Target, an ArsR family transcriptional regulator from Hyphomicrobiales: MIYPASDTALARVLKALGHPARLAIVRALLEQEGCCCGDIVRRLPLAQSTVSEHLRVLKEAGLVIGNIEGPRACYAIDRAAYATAISALSGLMPPAGAAGACQERTLLAAEDGQ

Starting binder, a nanobody: QVQLQESGGGLVQAGGSLRLSCAVSGITVSTANTYWYRQAPGKQRELVAIIILAGLPLYADSAKGRFTISRDNTKNTVYLQMDNLKPEDTAVYYCNAKYDMDEYWGQGTQVTVSS

This is the structural model for those sequences.
């Protein structure tokens, strides 16, 4: 079975957020204004090697922008990208009247729809 | 050096379609979040669509259901397919990318929708 590209992309972003350490990093970065947020992340109770791996995961999802490696590391949350993830997750909720509440589903439902 | 170049704008009748292209050089489009904005005369620039690095799109309410953002990694290009165009879509459309803490803008392409 081949998943829709939009579900694959959403799953990638949700997997990036699906770790307590990465949520702590995201929360810390969202509190910071400007671009170089490394000192806030250093205050988290995480080993630096672990922080680097977590930042890479967040960057590969598009949630973190900037340089996450080396002595000139300078990174931040892309707030518009974060909003994109929230909107996509919210879009999984069907409209209240579209499917009816708590009804027996049919096998003919449009599961391969957009 | 990162450069963004928009194309595909023009004059179209209401109900018509246009496909805008944003050709990117200096970076790989799959490593950046890419945006389409538009600005009508005397108006503030507004976000139309975004495609983030992971491939998720987001649309402004005015664009939902009519516009589609997409990315072609082979051509290093981001597209905005605009269908069922309305006169209120008339604006200069700008491609924008964020990479490595820097923000890059194209020069814009004019879209004019006649009533």
């Amino acid at each position: 079975m081949i998943y829709p590209a939009s579900d694959t992309a959403l799953a990638r972003v949700l997997k990036a957020l699906g770790h307590p350490a990465r949520l702590a990093i995201v929360r810390a970065l969202l509190e910071q204004e400007g671009c170089c947020c490394g000192d806030i992340v250093r205050r988290l109770p995480l080993a630096q090697s672990t922080v680097s791996e977590h930042l890479r995961v967040l960057k590969e999802a598009g949630l973190v922008i900037g340089n996450i490696e080396g002595p000139r590391a300078c990174y931040a949350i892309d707030r518009a990208a974060y909003a994109t993830a929230i909107s996509a997750l919210s879009g999984l909720m069907p409209p209240a009247g579209a499917a009816g509440a708590c009804q027996e589903r049919t096998l003919l439902a449009a599961e391969d729809g957009q | 050096q990162v450069q963004l170049q928009e194309s595909g704008g023009g004059l179209v009748q209401a109900g018509g379609s246009l496909r805008l292209s944003c050709a990117v050089s200096g970076i790989t489009v799959s490593t950046a979040n890419t945006y389409w904005y538009r600005q009508a005369p005397g108006k503030q620039r507004e976000l139309v669509a975004i495609i983030i690095l992971a491939g998720l799109p987001l649309y402004a309410d005015s664009a939902k259901g009519r516009f589609t953002i997409s990315r072609d990694n082979t051509k290093n290009t981001v597209y905005l397919q605009m269908d069922n165009l309305k006169p209120e879509d008339t604006a200069v459309y700008y491609c924008n990318a964020k990479y490595d803490m820097d923000e890059y803008w194209g020069q814009g392409t004019q879209v004019t929708v006649s009533s």

Residues are numbered sequentially along each chain. The target site combines a largely nonpolar helical surface, including A9, L10, V13, A61, A81, T84 and A88, with loops carrying G62, G66, N67 and the acidic D78. Every structure and outcome described here is a computational prediction, with no measurement behind it. Each variant is compared with the baseline, the best design so far.

## Variant 1: K98S

In the binder's CDR3, K98 forms a salt bridge with target D78. What happens with a short, neutral serine?

Result: The mutation is predicted to weaken binding and is dropped. No reliable pose emerges, but losing the charge pair is a plausible cause.

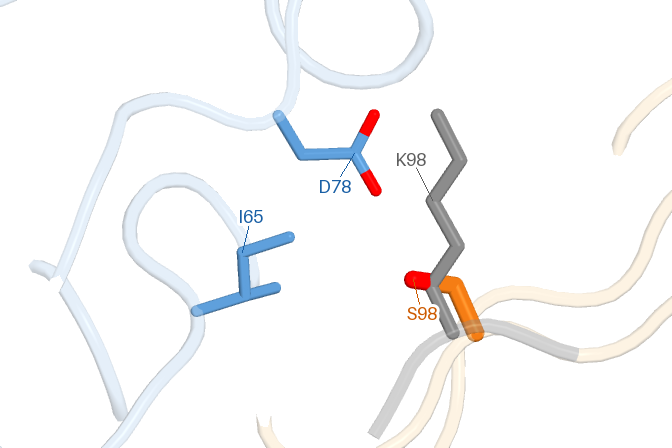
K98S near target I65 and D78, with the old side chain gray, the new one orange and target residues blue. The close-ups each come from a single predicted structure, whose polar contacts are dashed; the text counts only contacts that most of the models share.

## Variant 2: I52K

Binder I52, in CDR2, rests against target A81 and T84. How does lysine fare here?

Result: Lysine is expected to reduce affinity, so isoleucine stays. The binder cannot be placed with confidence; a charge probably suits this mostly nonpolar patch poorly.

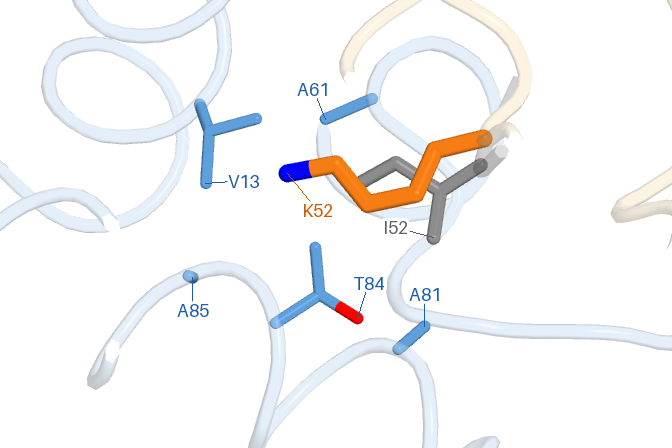
I52K laid onto the baseline pose, with target V13, A61, A81, T84 and A85.

## Variant 3: M101E

Binder M101, in CDR3, lies against target C35, I65, G66, C74 and Y75. What does an acidic replacement do?

Result: Predicted binding is about the same, and methionine remains. E101 touches target N67, while binder D100 gains a salt bridge to target K59 and binder A54 loses its contacts with target R12 and A61. These changes may offset one another.

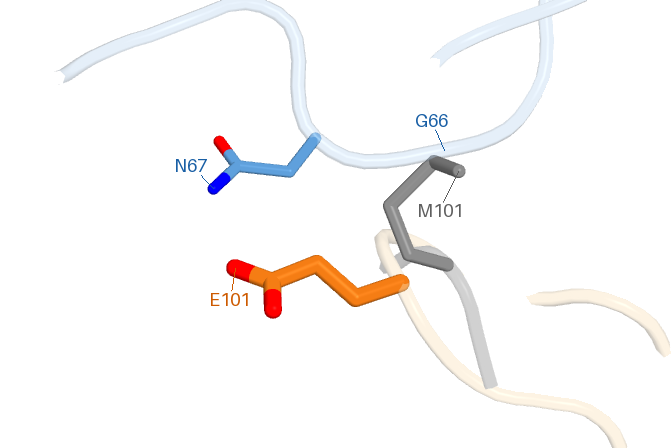
M101E beside target G66 and N67, with the old binder laid onto the new pose.

## Variant 4: D100S

Binder D100 hydrogen-bonds to the backbone of target N67. What follows from a switch to serine?

Result: Expected affinity hardly moves, and the baseline stands. S100 only grazes target G66, suggesting that the original hydrogen bond contributes little.

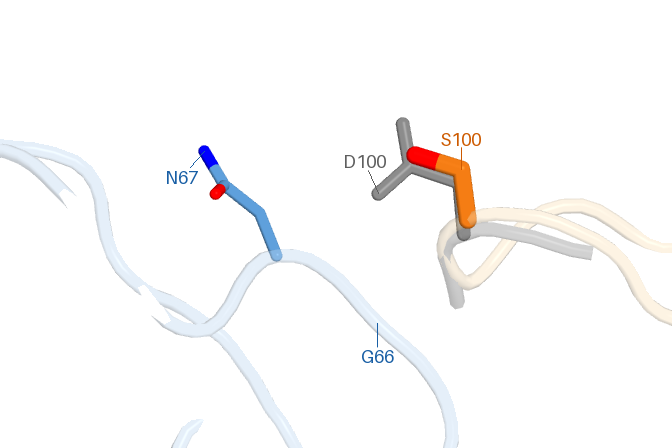
D100S beside target G66 and N67.

## Variant 5: L53I

Binder L53, in CDR2, contacts target E60, A61 and G62 at the end of a helix. Does moving its branch point toward the backbone matter?

Result: The modelled interface improves, and L53I joins the baseline. I53 keeps target A61 and G62 but leaves E60. Its shape may fit the helix end better, though the contacts alone do not explain the gain.

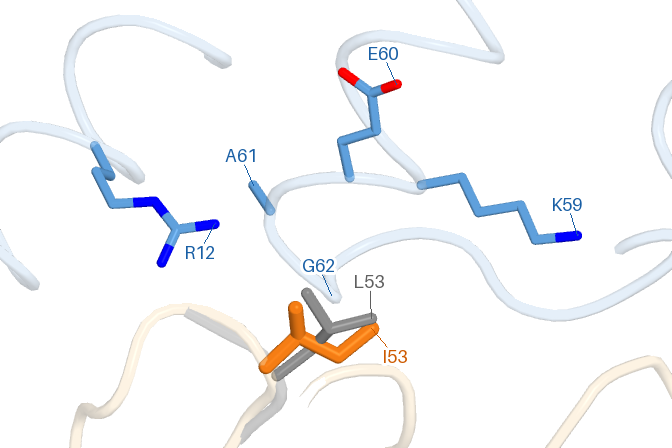
L53I with target R12, K59, E60, A61 and G62.

## Variant 6: I52V

Binder I52 still meets target A81 and T84. How does valine, one carbon smaller, compare?

Result: Valine is predicted to weaken binding and is set aside. It touches the same residues, perhaps less snugly. Together with I52K, this suggests a need for both nonpolar character and sufficient size.

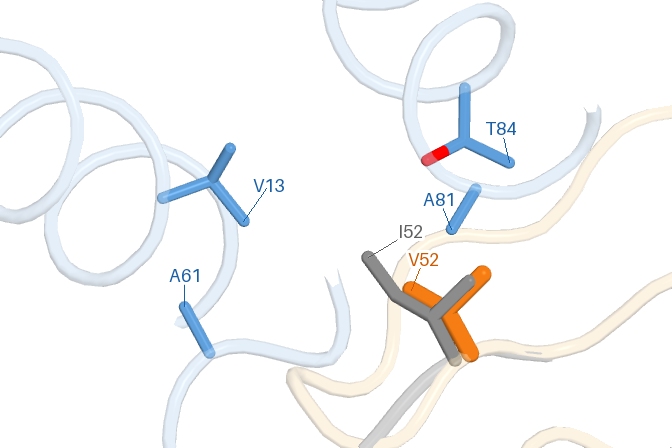
I52V with target V13, A61, A81 and T84.

## Variant 7: L58F

Binder L58, in CDR2, now sits against target A83 and T84. What does an aromatic ring change?

Result: Predicted affinity stays roughly level, so leucine is retained. F58 contacts target T84 and S87, while binder I52 loses target T84 and binder L56 loses target V13. The ring seems to redistribute packing without a net benefit.

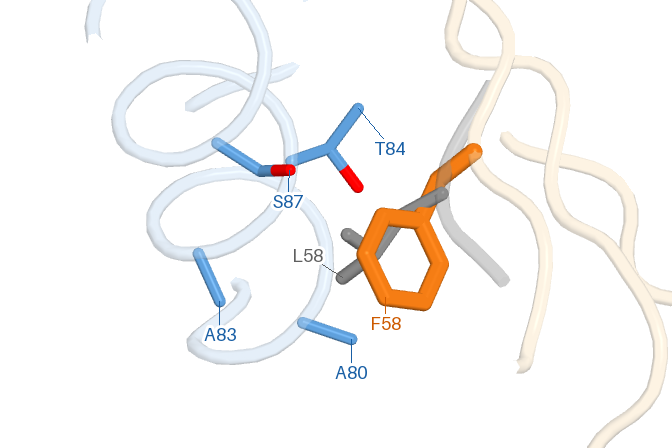
L58F with target A80, A83, T84 and S87.

## Variant 8: A54L

Binder A54, in CDR2, touches target R12 and A61, and its backbone hydrogen-bonds to that of A61. What is the effect of a larger leucine?

Result: The modelled interface deteriorates, and alanine stays. L54 reaches target V13 as well as R12 and A61, but the backbone bond disappears and binder I53 loses target A61. The bulk probably nudges the loop out of position.

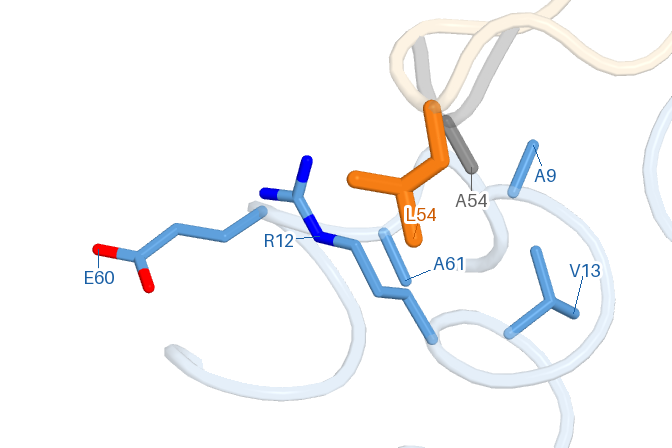
A54L with target A9, R12, V13, E60 and A61.

## Variant 9: L56I

Binder L56, in CDR2, nestles between helices, against target A9, L10, V13, T84 and A88. How does its isomer perform?

Result: Isoleucine is expected to reduce affinity sharply and is discarded. It has the same partners, but binder A54 loses its backbone bond to target A61, and binder L58 loses target A83. Branching nearer the backbone may disturb the surrounding loop, so a swap favored at one position can be costly at another.

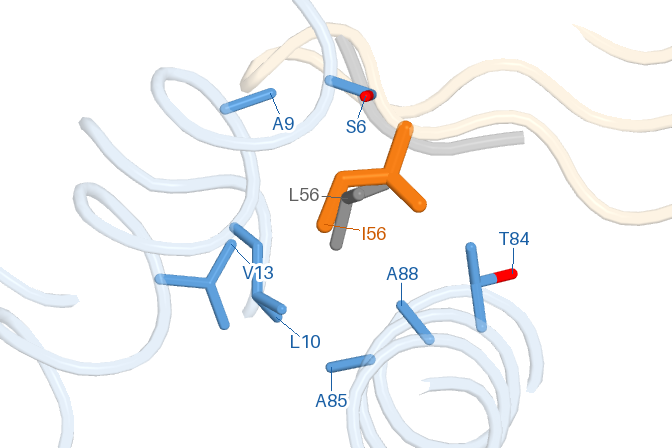
L56I among target A9, L10, V13, T84 and A88.

## Variant 10: N33D

Binder N33, in CDR1, hydrogen-bonds to target D78 and the backbone of target G62. What if its amide becomes a carboxylate?

Result: Binding is predicted to weaken greatly, and the baseline is kept. There is no dependable pose to inspect. Aspartate lacks the amide's hydrogen-bond donor and probably repels target D78.

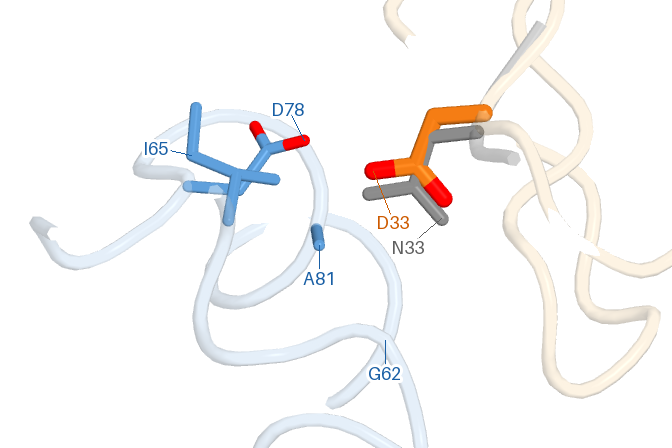
N33D with target G62, I65, D78 and A81.

## Variant 11: N33Q

Binder N33 links target G62 and D78 through its amide. What happens with the same group on a longer side chain?

Result: The modelled interface deteriorates, so asparagine remains. Q33 keeps both bonds and presses against target D78, but binder Y35 loses its hydrogen bond to that residue. Binder I50 and I53 also lose target A80 and A61, respectively. The extra length apparently displaces other parts of the interface.

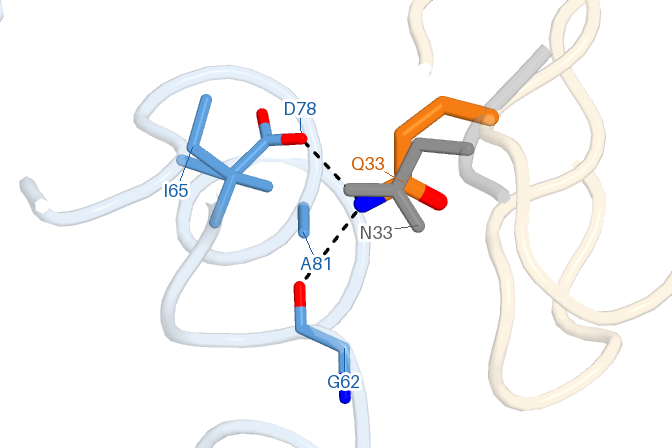
N33Q with target G62, I65, D78 and A81.

## Variant 12: M101A

In the current baseline, binder M101 contacts target C35, G66 and C74. What comes of trimming it to alanine?

Result: The mutation is expected to enhance affinity and is carried forward with L53I. A101 lies against target G66 and N67, while binder I52 loses target T84. A small residue may settle beside this target loop more easily than methionine or glutamate.

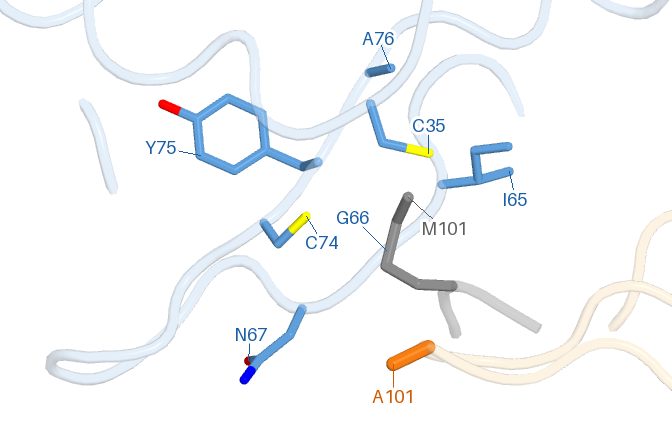
M101A with target C35, I65, G66, N67 and C74.

## Variant 13: L58W

Binder L58 continues to touch target A83 and T84. How does tryptophan, the largest side chain, fare?

Result: Predicted binding weakens, and the mutation is not kept. W58 contacts only target T84. Binder A54 gains a backbone hydrogen bond to target R12, but binder L56 and A101 lose target V13 and G66, respectively. The large ring may shift how the binder sits.

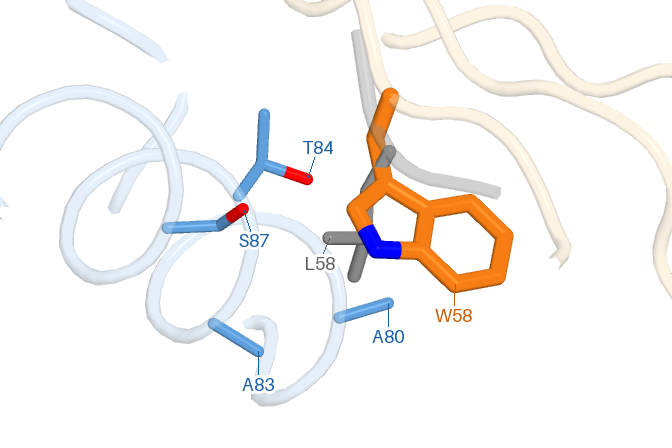
L58W with target A80, A83, T84 and S87.

## Variant 14: L58G

Glycine removes the side chain that binder L58 places against target A83 and T84. Which way does the prediction go?

Result: L58G is predicted to strengthen binding and enters the baseline. G58 merely brushes target T84, and binder L56 loses target V13, so the contacts do not account for the gain. With phenylalanine neutral and tryptophan unfavorable, extra room or backbone freedom is a possible explanation.

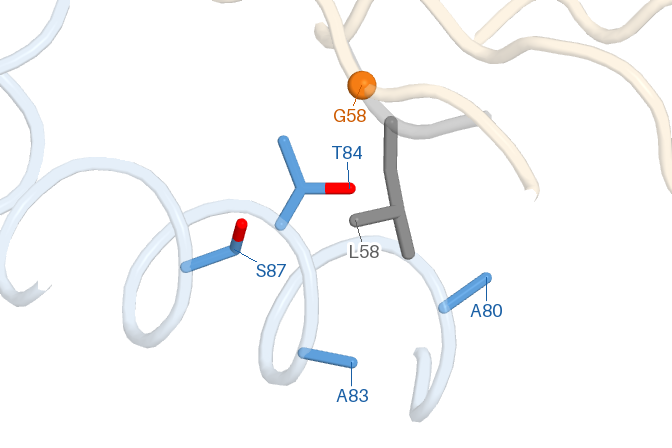
L58G with target A80, A83, T84 and S87.

## Variant 15: T28S

Binder T28, in CDR1, has no consistent contact with the target. Does serine make a difference?

Result: Expected affinity is essentially unchanged, and threonine stays. S28 makes no lasting contact either, which probably explains the indifference.

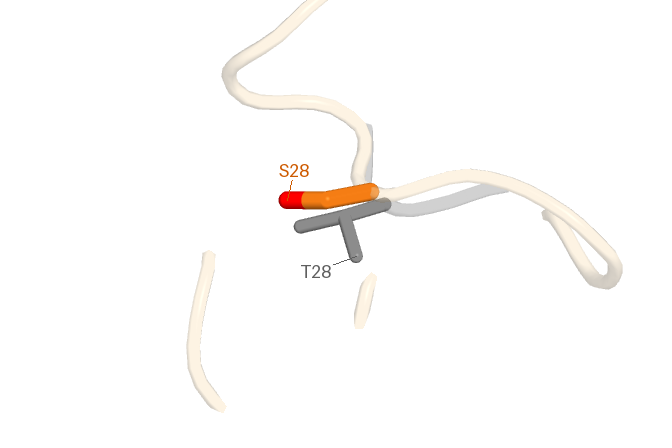
T28S, with no target residue near enough to be drawn.

## Variant 16: G55F

Binder G55, in CDR2, lightly touches target A9. What does adding a phenylalanine side chain do?

Result: The modelled interface deteriorates markedly, and glycine is retained. F55 still only skims target A9, so the contacts leave the loss unexplained. The loop may need a backbone conformation that glycine adopts more readily.

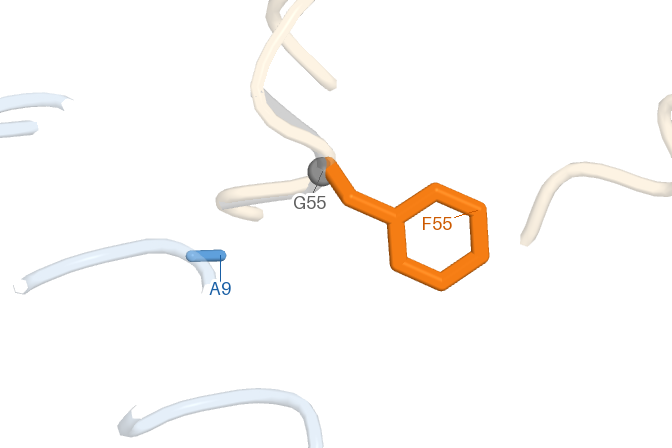
G55F beside target A9.

## The resulting design

The best design carries L53I, L58G and M101A. Its interface is confidently modelled and greatly improved over the starting prediction.

Final binder: QVQLQESGGGLVQAGGSLRLSCAVSGITVSTANTYWYRQAPGKQRELVAIIIIAGLPGYADSAKGRFTISRDNTKNTVYLQMDNLKPEDTAVYYCNAKYDADEYWGQGTQVTVSS

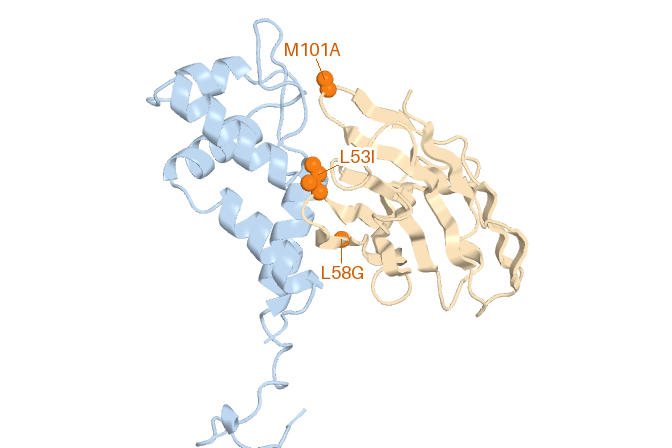
The whole final complex, with the target pale blue, the binder pale orange and the changes L53I, L58G and M101A as orange spheres.

## What the target wants

Around target D78, the predictions favor hydrogen-bond donors and a positive charge. Binder N33 has the length to link target G62 and D78 while binder Y35 also bonds to D78. Lysine is preferred to serine at binder position 98, although its salt bridge is not among the final contacts.

On the target helices, they favor closely fitted nonpolar side chains: binder I50 and I52 near target A81, I53 and A54 at target A61, and L56 between the helices. Branching matters, with isoleucine preferred at 53 and leucine at 56.

Small residues do best at binder positions 54, 55, 58 and 101. Binder D100 ends up paired with target K59 and the backbone of G66, though serine is tolerated there in the starting design. The predictions argue against an acid or a longer amide at 33, lysine or a smaller side chain at 52, added bulk at 54 and 55, and tryptophan at 58.